# A minibinder interface on 5-formyltetrahydrofolate cyclo-ligase

A phenylalanine on a target loop, surrounded by binder side chains, marked this site on 5-formyltetrahydrofolate cyclo-ligase from Planctomycetota. The binder was a helical protein of 65 residues. All structures and outcomes here came from prediction, not from measurement.

Target sequence: MVKKELRNRLREMLAAVEPATLHTRSLEACHLLVATEEYKRAEVIMVFLSLPTEVNTGPLVHHAWRDHKRVLAPKVSWEQRRMLPIEIQSLSDDELRESRFGIREPAKGTPFPINNIDLVIVPGLGYDLQGNRIGRGRGFYDHFLSHSEWHGVACGLALAEQVVEEVPVVEKDRKVDMLVTNQQVYRFNS

Starting binder: MTAEDEEYESLPFFKSLSPEQQAVIRAQRKSYKAVEKKPSKKRYKRFMALYALMLDVEEAYEAAQ

Co-folded model of the target and the binder:
């Protein structure tokens, strides 16, 4: 199956999830993630800001602040064509803005050093059990995870239905180290 | 049209888009706000459809750079 066909299938599946179900499963996924040793050890985490139909990362962000962790959100630099980790203190419209193409991002801030980020929560449309991920196709997370200063844990966060038998991969694709769904935690050998 | 919409539409990248591409982005942004205000399966489906069209606009824009 080519990536475009798989993305379309996954988007259709996600669009069919009831809002109340998405909310409940997002909380379940958050509860499993915060119980992991990778989360407990992390002092600095980067968390994607969910689209309306994605696993909702809001509960995770609030939990991390209650645990006195520093929370970063991605901001796209179109000049550098890369994703910048920016610390946030709230999820309010005062701190967040709309990016060029519909993703919420920090309105301002300076890039946080990549080598000091312990855990990155990675978005994806789908994952397989080898740690491969299929995203929106823009490549920003693959570029970020390839950075020579990146040494932290990459963790996918998704609904159990987003686990597929096989994700098609190309040379520049990067795996995640672990995946948390609303049903279980997976850890992948590299 | 809100002040936030006016600020967004003043951006050079948005002004460079065709009227058809601008219409897609306006519809997508409206669908996003509608889903946030009152989630439903109908609004999710509309949002996802418009988001996919917006990704086509992004791809075309990037190819022209």
């Amino acid at each position: 199956m080519v990536k475009k066909e798989l993305r379309n299938r996954l988007r259709e599946m996600l669009a069919a999830v009831e809002p109340a179900t998405l909310h409940t499963r997002s909380l379940e996924a958050c509860h499993l993630l915060v119980a992991t040793e990778e989360y407990k050890r992390a002092e600095v985490i980067m968390v994607f800001l969910s689209l309306p139909t994605e696993v909702n990362t809001g509960p995770l962000v609030h939990h991390a602040w209650r645990d006195h962790k520093r929370v970063l959100a991605p901001k796209v630099s179109w000049e550098q064509r890369r994703m910048l980790p920016i610390e946030i203190q709230s999820l309010s419209d005062d701190e967040l803005r709309e990016s060029r193409f519909g993703i919420r991002e920090p309105a301002k801030g300076t890039p946080f050093p990549i080598n000091n980020i312990d855990l990155v929560i990675v978005p994806g449309l789908g994952y397989d059990l080898q740690g491969n991920r299929i995203g929106r196709g823009r490549g920003f997370y693959d570029h970020f995870l390839s950075h020579s200063e990146w040494h932290g844990v990459a963790c996918g966060l998704a609904l159990a239905e987003q686990v597929v038998e096989e994700v098609p991969v190309v040379e520049k694709d990067r795996k995640v180290d672990m995946l948390v769904t609303n049903q279980q935690v997976y850890r992948f050998n590299s | 049209m809100t002040a936030e919409d006016e600020e967004y539409e003043s951006l050079p990248f948005f002004k460079s888009l065709s009227p058809e591409q601008q219409a897609v982005i306006r519809a997508q942004r409206k669908s996003y706000k509608a889903v946030e205000k009152k989630p439903s399966k109908k609004r999710y489906k509309r949002f996802m459809a418009l988001y996919a069209l917006m990704l086509d606009v992004e791809e075309a824009y990037e190819a022209a750079q």

That phenylalanine, target Phe101, initially touched binder Phe13, Ile25, Met54, Glu58 and Tyr61. The binder's fourth helix also ran past the target's Leu51–Thr53 loop toward Pro19. Each candidate was made from, and compared with, the best design up to that point, called the template.

## The two ends of helix 4

Glu58Asp was predicted to destabilize the complex severely. Binder Glu58 had rested against target Phe101 and formed a salt bridge with Arg138. Aspartate keeps the charge but is a methylene shorter, so reach may have mattered, although the candidate gave no reliable structure to confirm this.

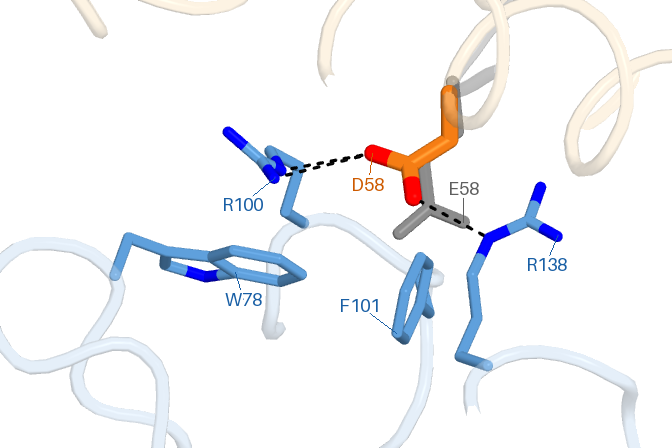
Glu58Asp, with the old side chain in gray, the new one in orange, and target Trp78, Arg100, Phe101 and Arg138 in blue. Only one of the repeated predictions is pictured each time, with dashes for its possible hydrogen bonds; the discussion ignores those that don't recur across predictions.

For Ile25Leu/Glu58Asp, the prediction was also greatly impaired binding. Binder Ile25, in helix 3, had touched target Phe101, and the altered binder could not be placed with confidence. Leucine evidently did not compensate for the shorter acid, but its own effect remained unknown.

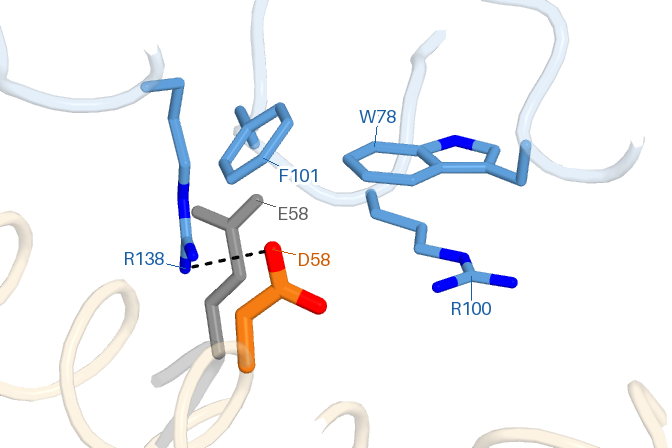
Glu58Asp near target Trp78, Arg100, Phe101 and Arg138.

Tyr44Phe was predicted to improve binding and became the template. Near the start of helix 4, either ring lay against target Pro19, Leu22 and Thr53. The unchanged contacts did not explain the gain, though this largely nonpolar patch may have suited a ring with no hydroxyl to desolvate.

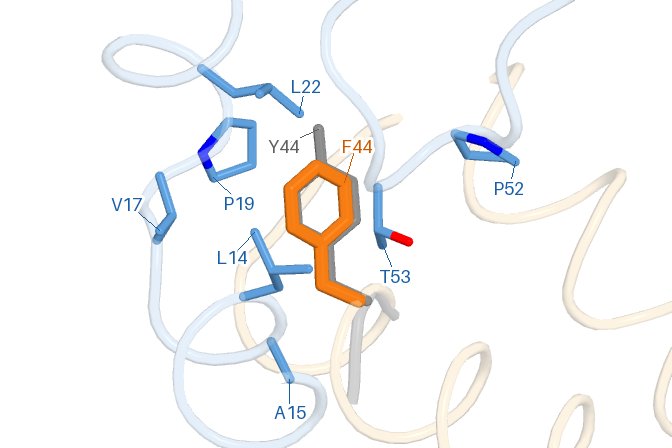
Tyr44Phe among target residues including Pro19, Leu22 and Thr53.

## Around the target's Phe101 loop

Arg29Glu/Leu55Gln was predicted to destabilize the complex greatly, leaving its geometry uncertain. Binder Arg29, in helix 3, had formed a salt bridge with target Glu98, so reversing its charge probably introduced repulsion. Binder Leu55 had only grazed target Arg11, Arg136 and Arg138, but a cost from the polar glutamine could not be excluded.

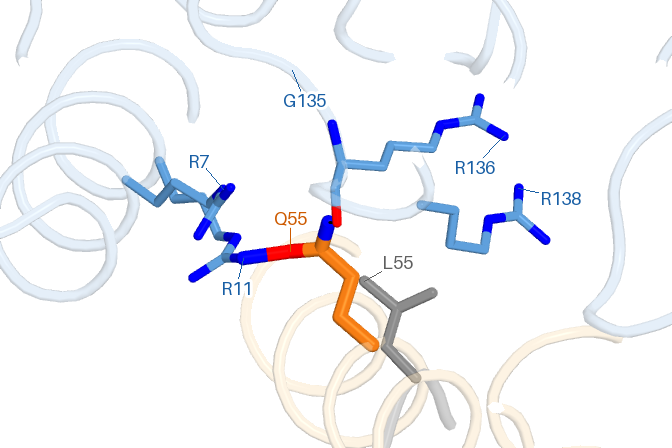
Leu55Gln beside target Arg11, Arg136 and Arg138.

Phe13His, in helix 2, was predicted to impair binding. Histidine kept the contacts with target Arg100 and Phe101 and added a hydrogen bond to the Arg100 backbone, while binder Ile25 lost touch with Phe101. On this template, the new bond may not have repaid the reduced nonpolar packing.

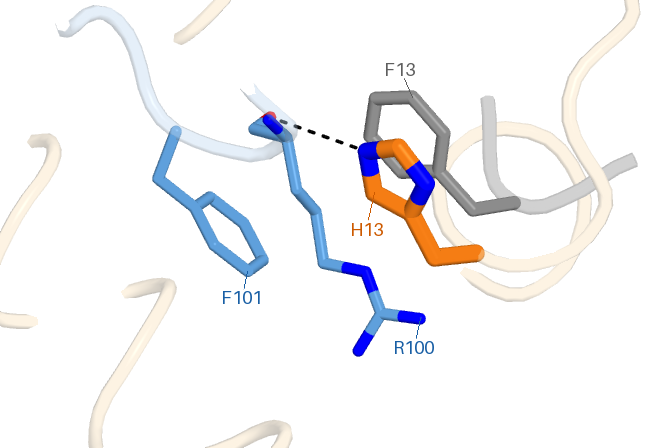
Phe13His next to target Arg100 and Phe101.

Gln28Phe left predicted binding essentially unchanged and was not kept. The helix 3 glutamine had no lasting partner, whereas phenylalanine reached target Gly102 and Ile103. Binder Tyr61 also gained contact with target Arg100, but Ile25 again parted from target Phe101, so the gains and loss may have cancelled.

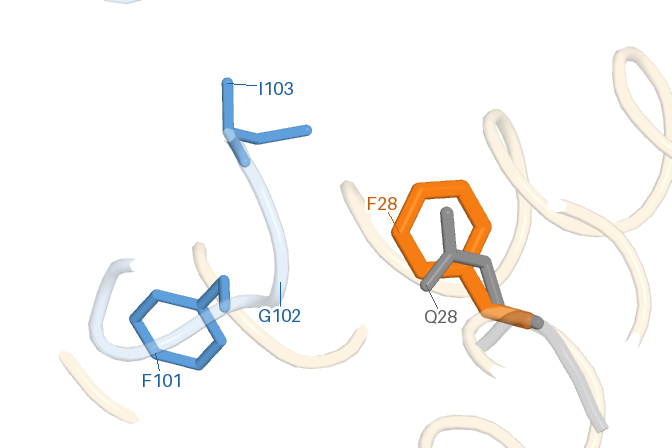
Gln28Phe alongside target Phe101, Gly102 and Ile103.

## The target's Pro19 patch and Leu51–Thr53 loop

Phe13Leu/Phe44Ile was predicted to impair binding sharply. Binder Leu13 still met target Arg100 and Phe101, but Ile44 touched target Ala15 and Pro19 without reaching Leu22 or Thr53. Packing was also lost between binder Phe47 and target Leu51, and between binder Ile25 and target Phe101. A short, branched side chain may have filled the patch poorly, though neither substitution was tested alone.

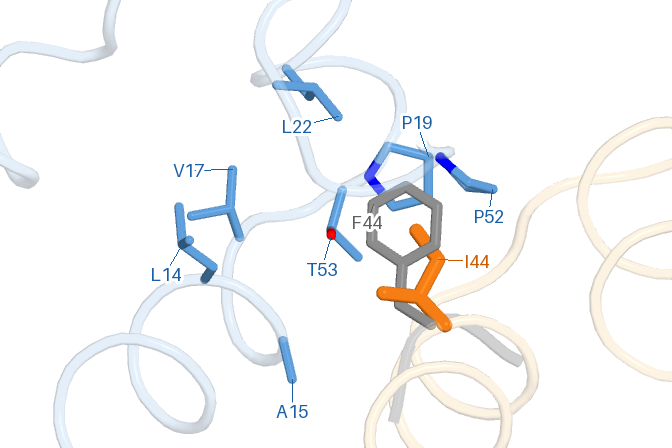
Phe44Ile with target Ala15, Pro19, Leu22 and Thr53.

The pair Phe44Tyr/Glu59Asp was predicted to destabilize the complex. Binder Tyr44 kept the ring's contacts, and Asp59 formed a salt bridge with target Arg138 that glutamate had lacked. However, binder Tyr8 lost its hydrogen bond to the target Arg100 backbone, and binder Glu62 left target Trp78. Since tyrosine had already fared worse than phenylalanine here, the reversion could account for the result.

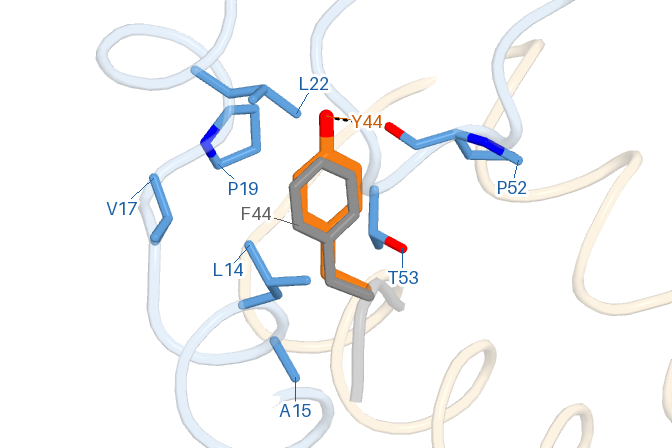
Phe44Tyr near target Pro19, Leu22 and Thr53.

Ile25Arg/Phe47Leu was predicted to impair binding severely and yielded no dependable arrangement. It put a charge where binder Ile25 had met target Phe101, and removed the helix 4 ring that had covered target Leu51, Pro52 and Thr53. Either substitution could have disrupted nonpolar packing.

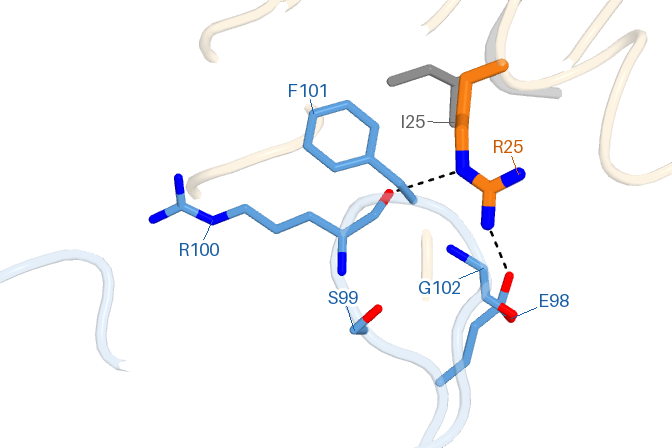
Ile25Arg beside the target stretch from Glu98 to Gly102.

Val35Phe alone was predicted to destabilize the complex greatly. The helix 3 valine had sat against target Pro52. No trustworthy placement emerged with phenylalanine, plausibly because the ring was too bulky for that space.

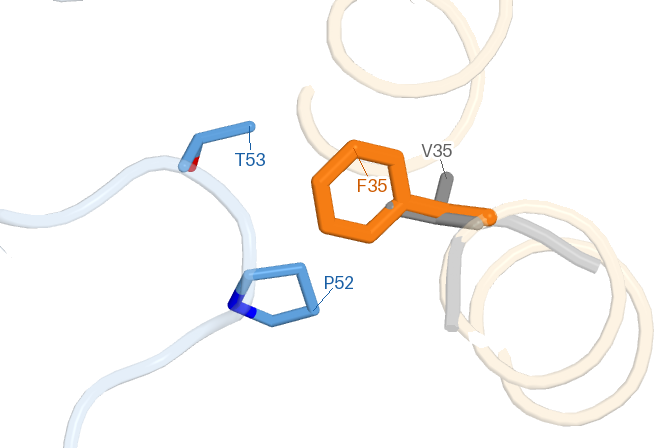
Val35Phe laid onto the earlier design's pose, with target Pro52 and Thr53.

## The middle of helix 4

Met48Glu/Ala52Pro was predicted to stabilize the complex, and both substitutions joined Phe44 in the template. Binder Glu48 retained methionine's contacts with target Arg11, Ala15 and Thr53, adding a hydrogen bond to Thr53 and a salt bridge with Arg136. Binder Pro52 reached target Arg11, where alanine had made no consistent contact.

Nearby packing shifted too: binder Phe44 gained target Ala15 and binder Leu55 gained target Arg136, while binder Phe47 lost target Thr53. An acid plausibly suited this arginine-rich surface, and proline was tolerated despite its tendency to disturb helices, but their contributions were not separated.

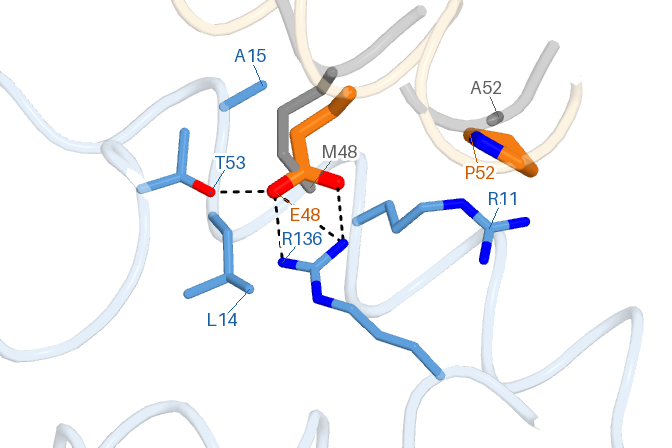
Met48Glu/Ala52Pro with target Arg11, Ala15, Thr53 and Arg136.

Leu55Val was predicted to be neutral, so the template kept leucine. The smaller valine stayed against target Arg138 but no longer reached Arg136, suggesting that this particular contact contributed little.

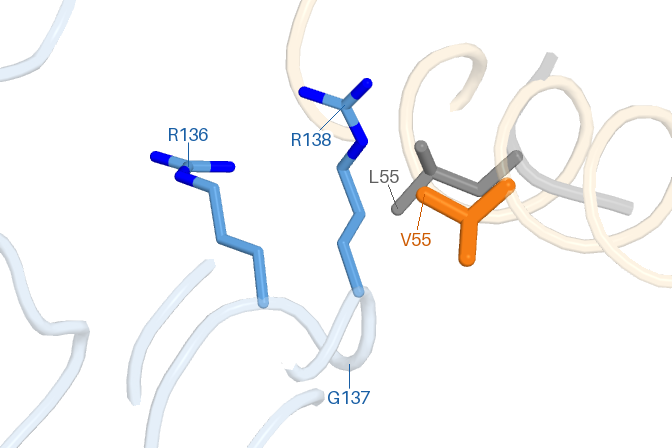
Leu55Val near target Arg136, Gly137 and Arg138.

Lys45Phe/Phe47Asp was predicted to impair binding drastically, with no reliable binding mode. Binder Lys45 had merely brushed target Ala15, whereas Phe47 had lain against target Leu51 and Pro52. Placing a carboxylate on that nonpolar surface seemed the likelier problem, though Phe45 may have contributed.

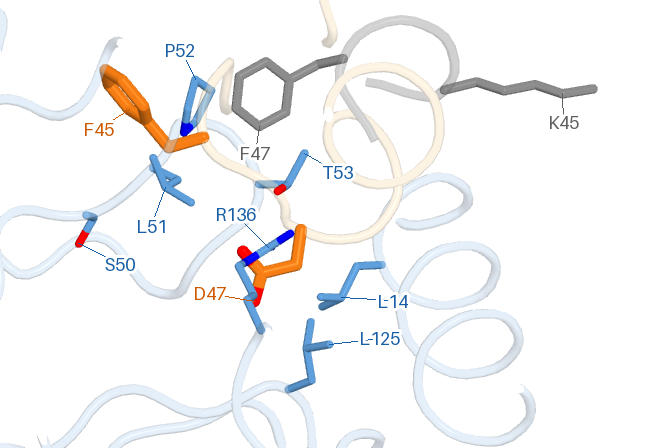
Lys45Phe/Phe47Asp laid onto the earlier design's pose, with target residues including Leu51, Pro52 and Thr53.

With Glu48Asp/Pro52Leu, the complex was predicted to be destabilized. Binder Asp48 paired with target Arg11 but gave up the bonds to Thr53 and Arg136, while Leu52 touched Arg11 as proline had. Binder Tyr51 lost target Ile103, and binder Leu55 lost target Arg136 and Arg138. The shorter acid, the removal of proline, or both may have changed how the helix sat.

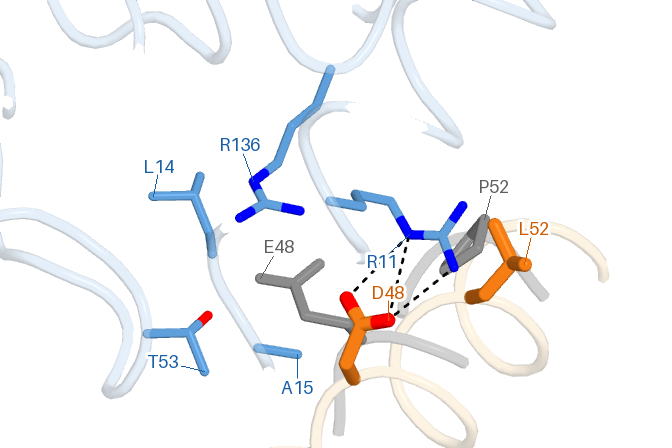
Glu48Asp/Pro52Leu beside target Arg11, Ala15, Thr53 and Arg136.

## Helix 2 and target Arg100

Phe13Met made no appreciable difference to predicted binding and was not carried forward. Methionine contacted target Arg100 and Phe101 just as phenylalanine had, suggesting that this position did not require an aromatic ring.

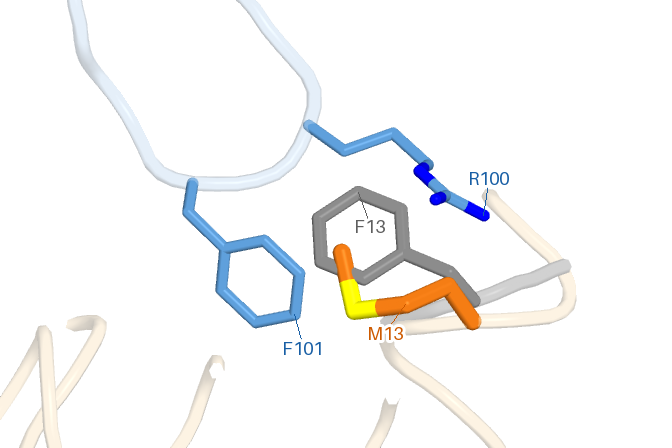
Phe13Met with target Arg100 and Phe101.

Leu11Gln/Phe13His was predicted to improve binding, making this candidate the template. Binder His13 again kept the packing against target Arg100 and Phe101 and added a hydrogen bond to the Arg100 backbone. Neither leucine nor glutamine at loop position 11 engaged the target consistently. Binder Met54 replaced Tyr51 against target Ile103, while binder Glu48 lost target Ala15 and binder Glu62 lost its salt bridge with target Arg81.

Histidine alone had been unfavorable earlier, but this time binder Ile25 stayed against target Phe101. The difference could have come from Gln11 or from the intervening helix 4 substitutions, and the contacts did not settle which.

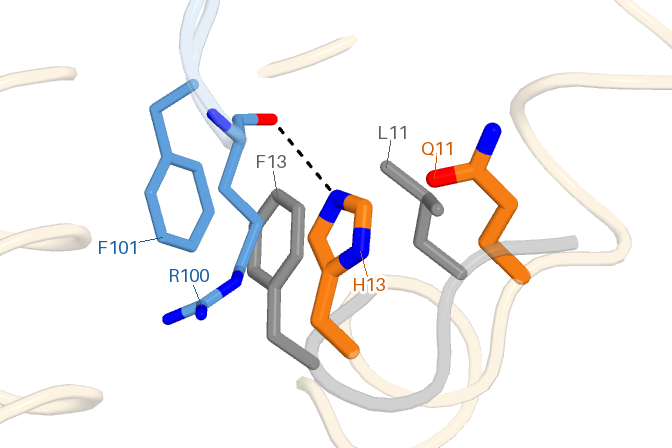
Leu11Gln/Phe13His with target Arg100 and Phe101.

## The start of helix 4

Phe47Met was predicted to destabilize the complex strongly. Phenylalanine had touched target Leu51 and Pro52, whereas methionine met Pro52 and Thr53. Among other shifts, binder Tyr32 moved from target Pro52 to Leu51, and binder Met54 lost target Ile103. Hydrophobicity alone appeared insufficient, and the broad, rigid ring may have held the surrounding packing in place.

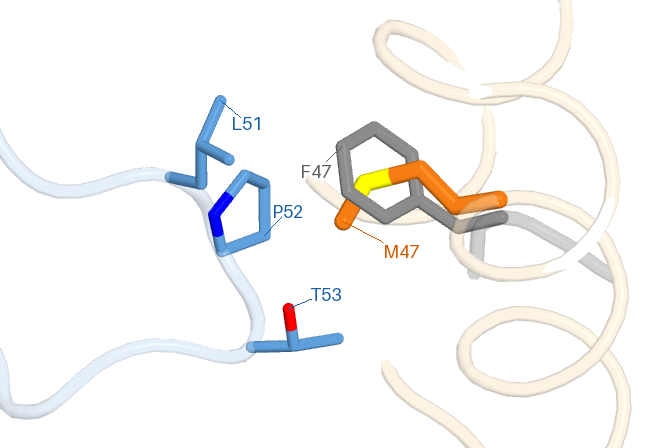
Phe47Met at target Leu51, Pro52 and Thr53.

Lys41Phe was predicted to impair binding greatly. Binder Lys41 had contacted target Ala16 and formed a salt bridge with Glu18, but phenylalanine kept only Ala16. Losing the charge pair was the likely cause, and renewed contact between binder Glu48 and target Ala15 did not make up for it.

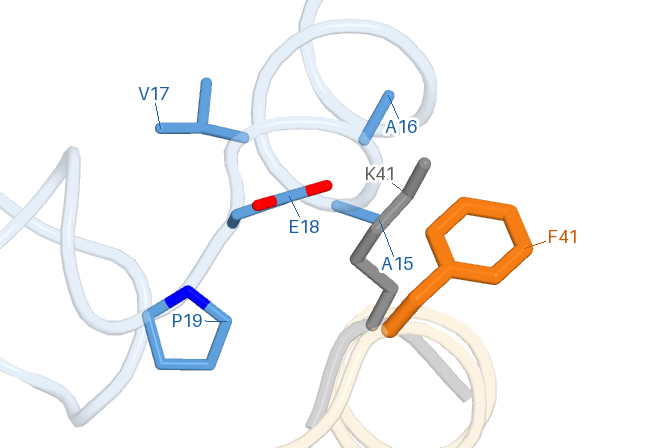
Lys41Phe beside target residues including Ala16 and Glu18.

## The whole interface

The best design overall carried Leu11Gln/Phe13His/Tyr44Phe/Met48Glu/Ala52Pro. Together these substitutions were predicted to improve binding greatly over the start, and the interface was modelled with confidence.

Final binder: MTAEDEEYESQPHFKSLSPEQQAVIRAQRKSYKAVEKKPSKKRFKRFEALYPLMLDVEEAYEAAQ

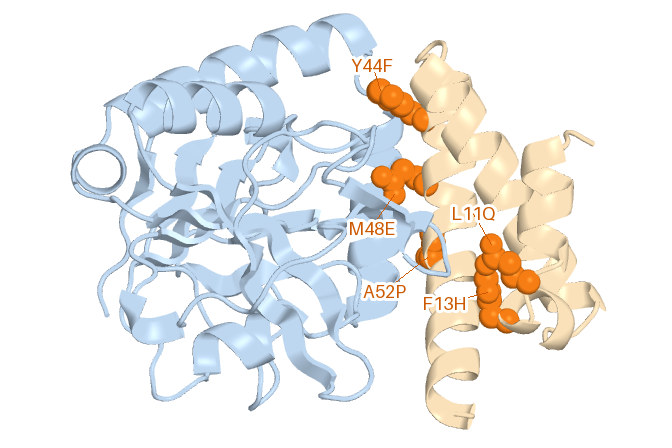
The final complex, with the target in pale blue, the binder in pale orange and side chains that differ from the start as orange spheres.

The predictions favored a fourth helix that matched rings to nonpolar patches and long charged side chains to opposite charges. Binder positions 44 and 47 did best as phenylalanine, facing the target's Pro19 patch and Leu51–Pro52 respectively. Binder Lys41 paired with target Glu18 and binder Glu58 with target Arg138. Binder Glu48, favored together with proline at 52, reached target Thr53 and Arg136.

Around target Phe101, binder Ile25, Met54 and Tyr61 supplied nonpolar packing. Binder position 13 accepted phenylalanine or methionine, with histidine favored only on the later template alongside Gln11, and positions 28 and 55 tolerated some change. The predictions argued against shortening Glu58, putting a bulky ring at 35, removing the ring at 47, restoring the hydroxyl at 44, or trading the charge of Lys41 for a hydrophobic side chain.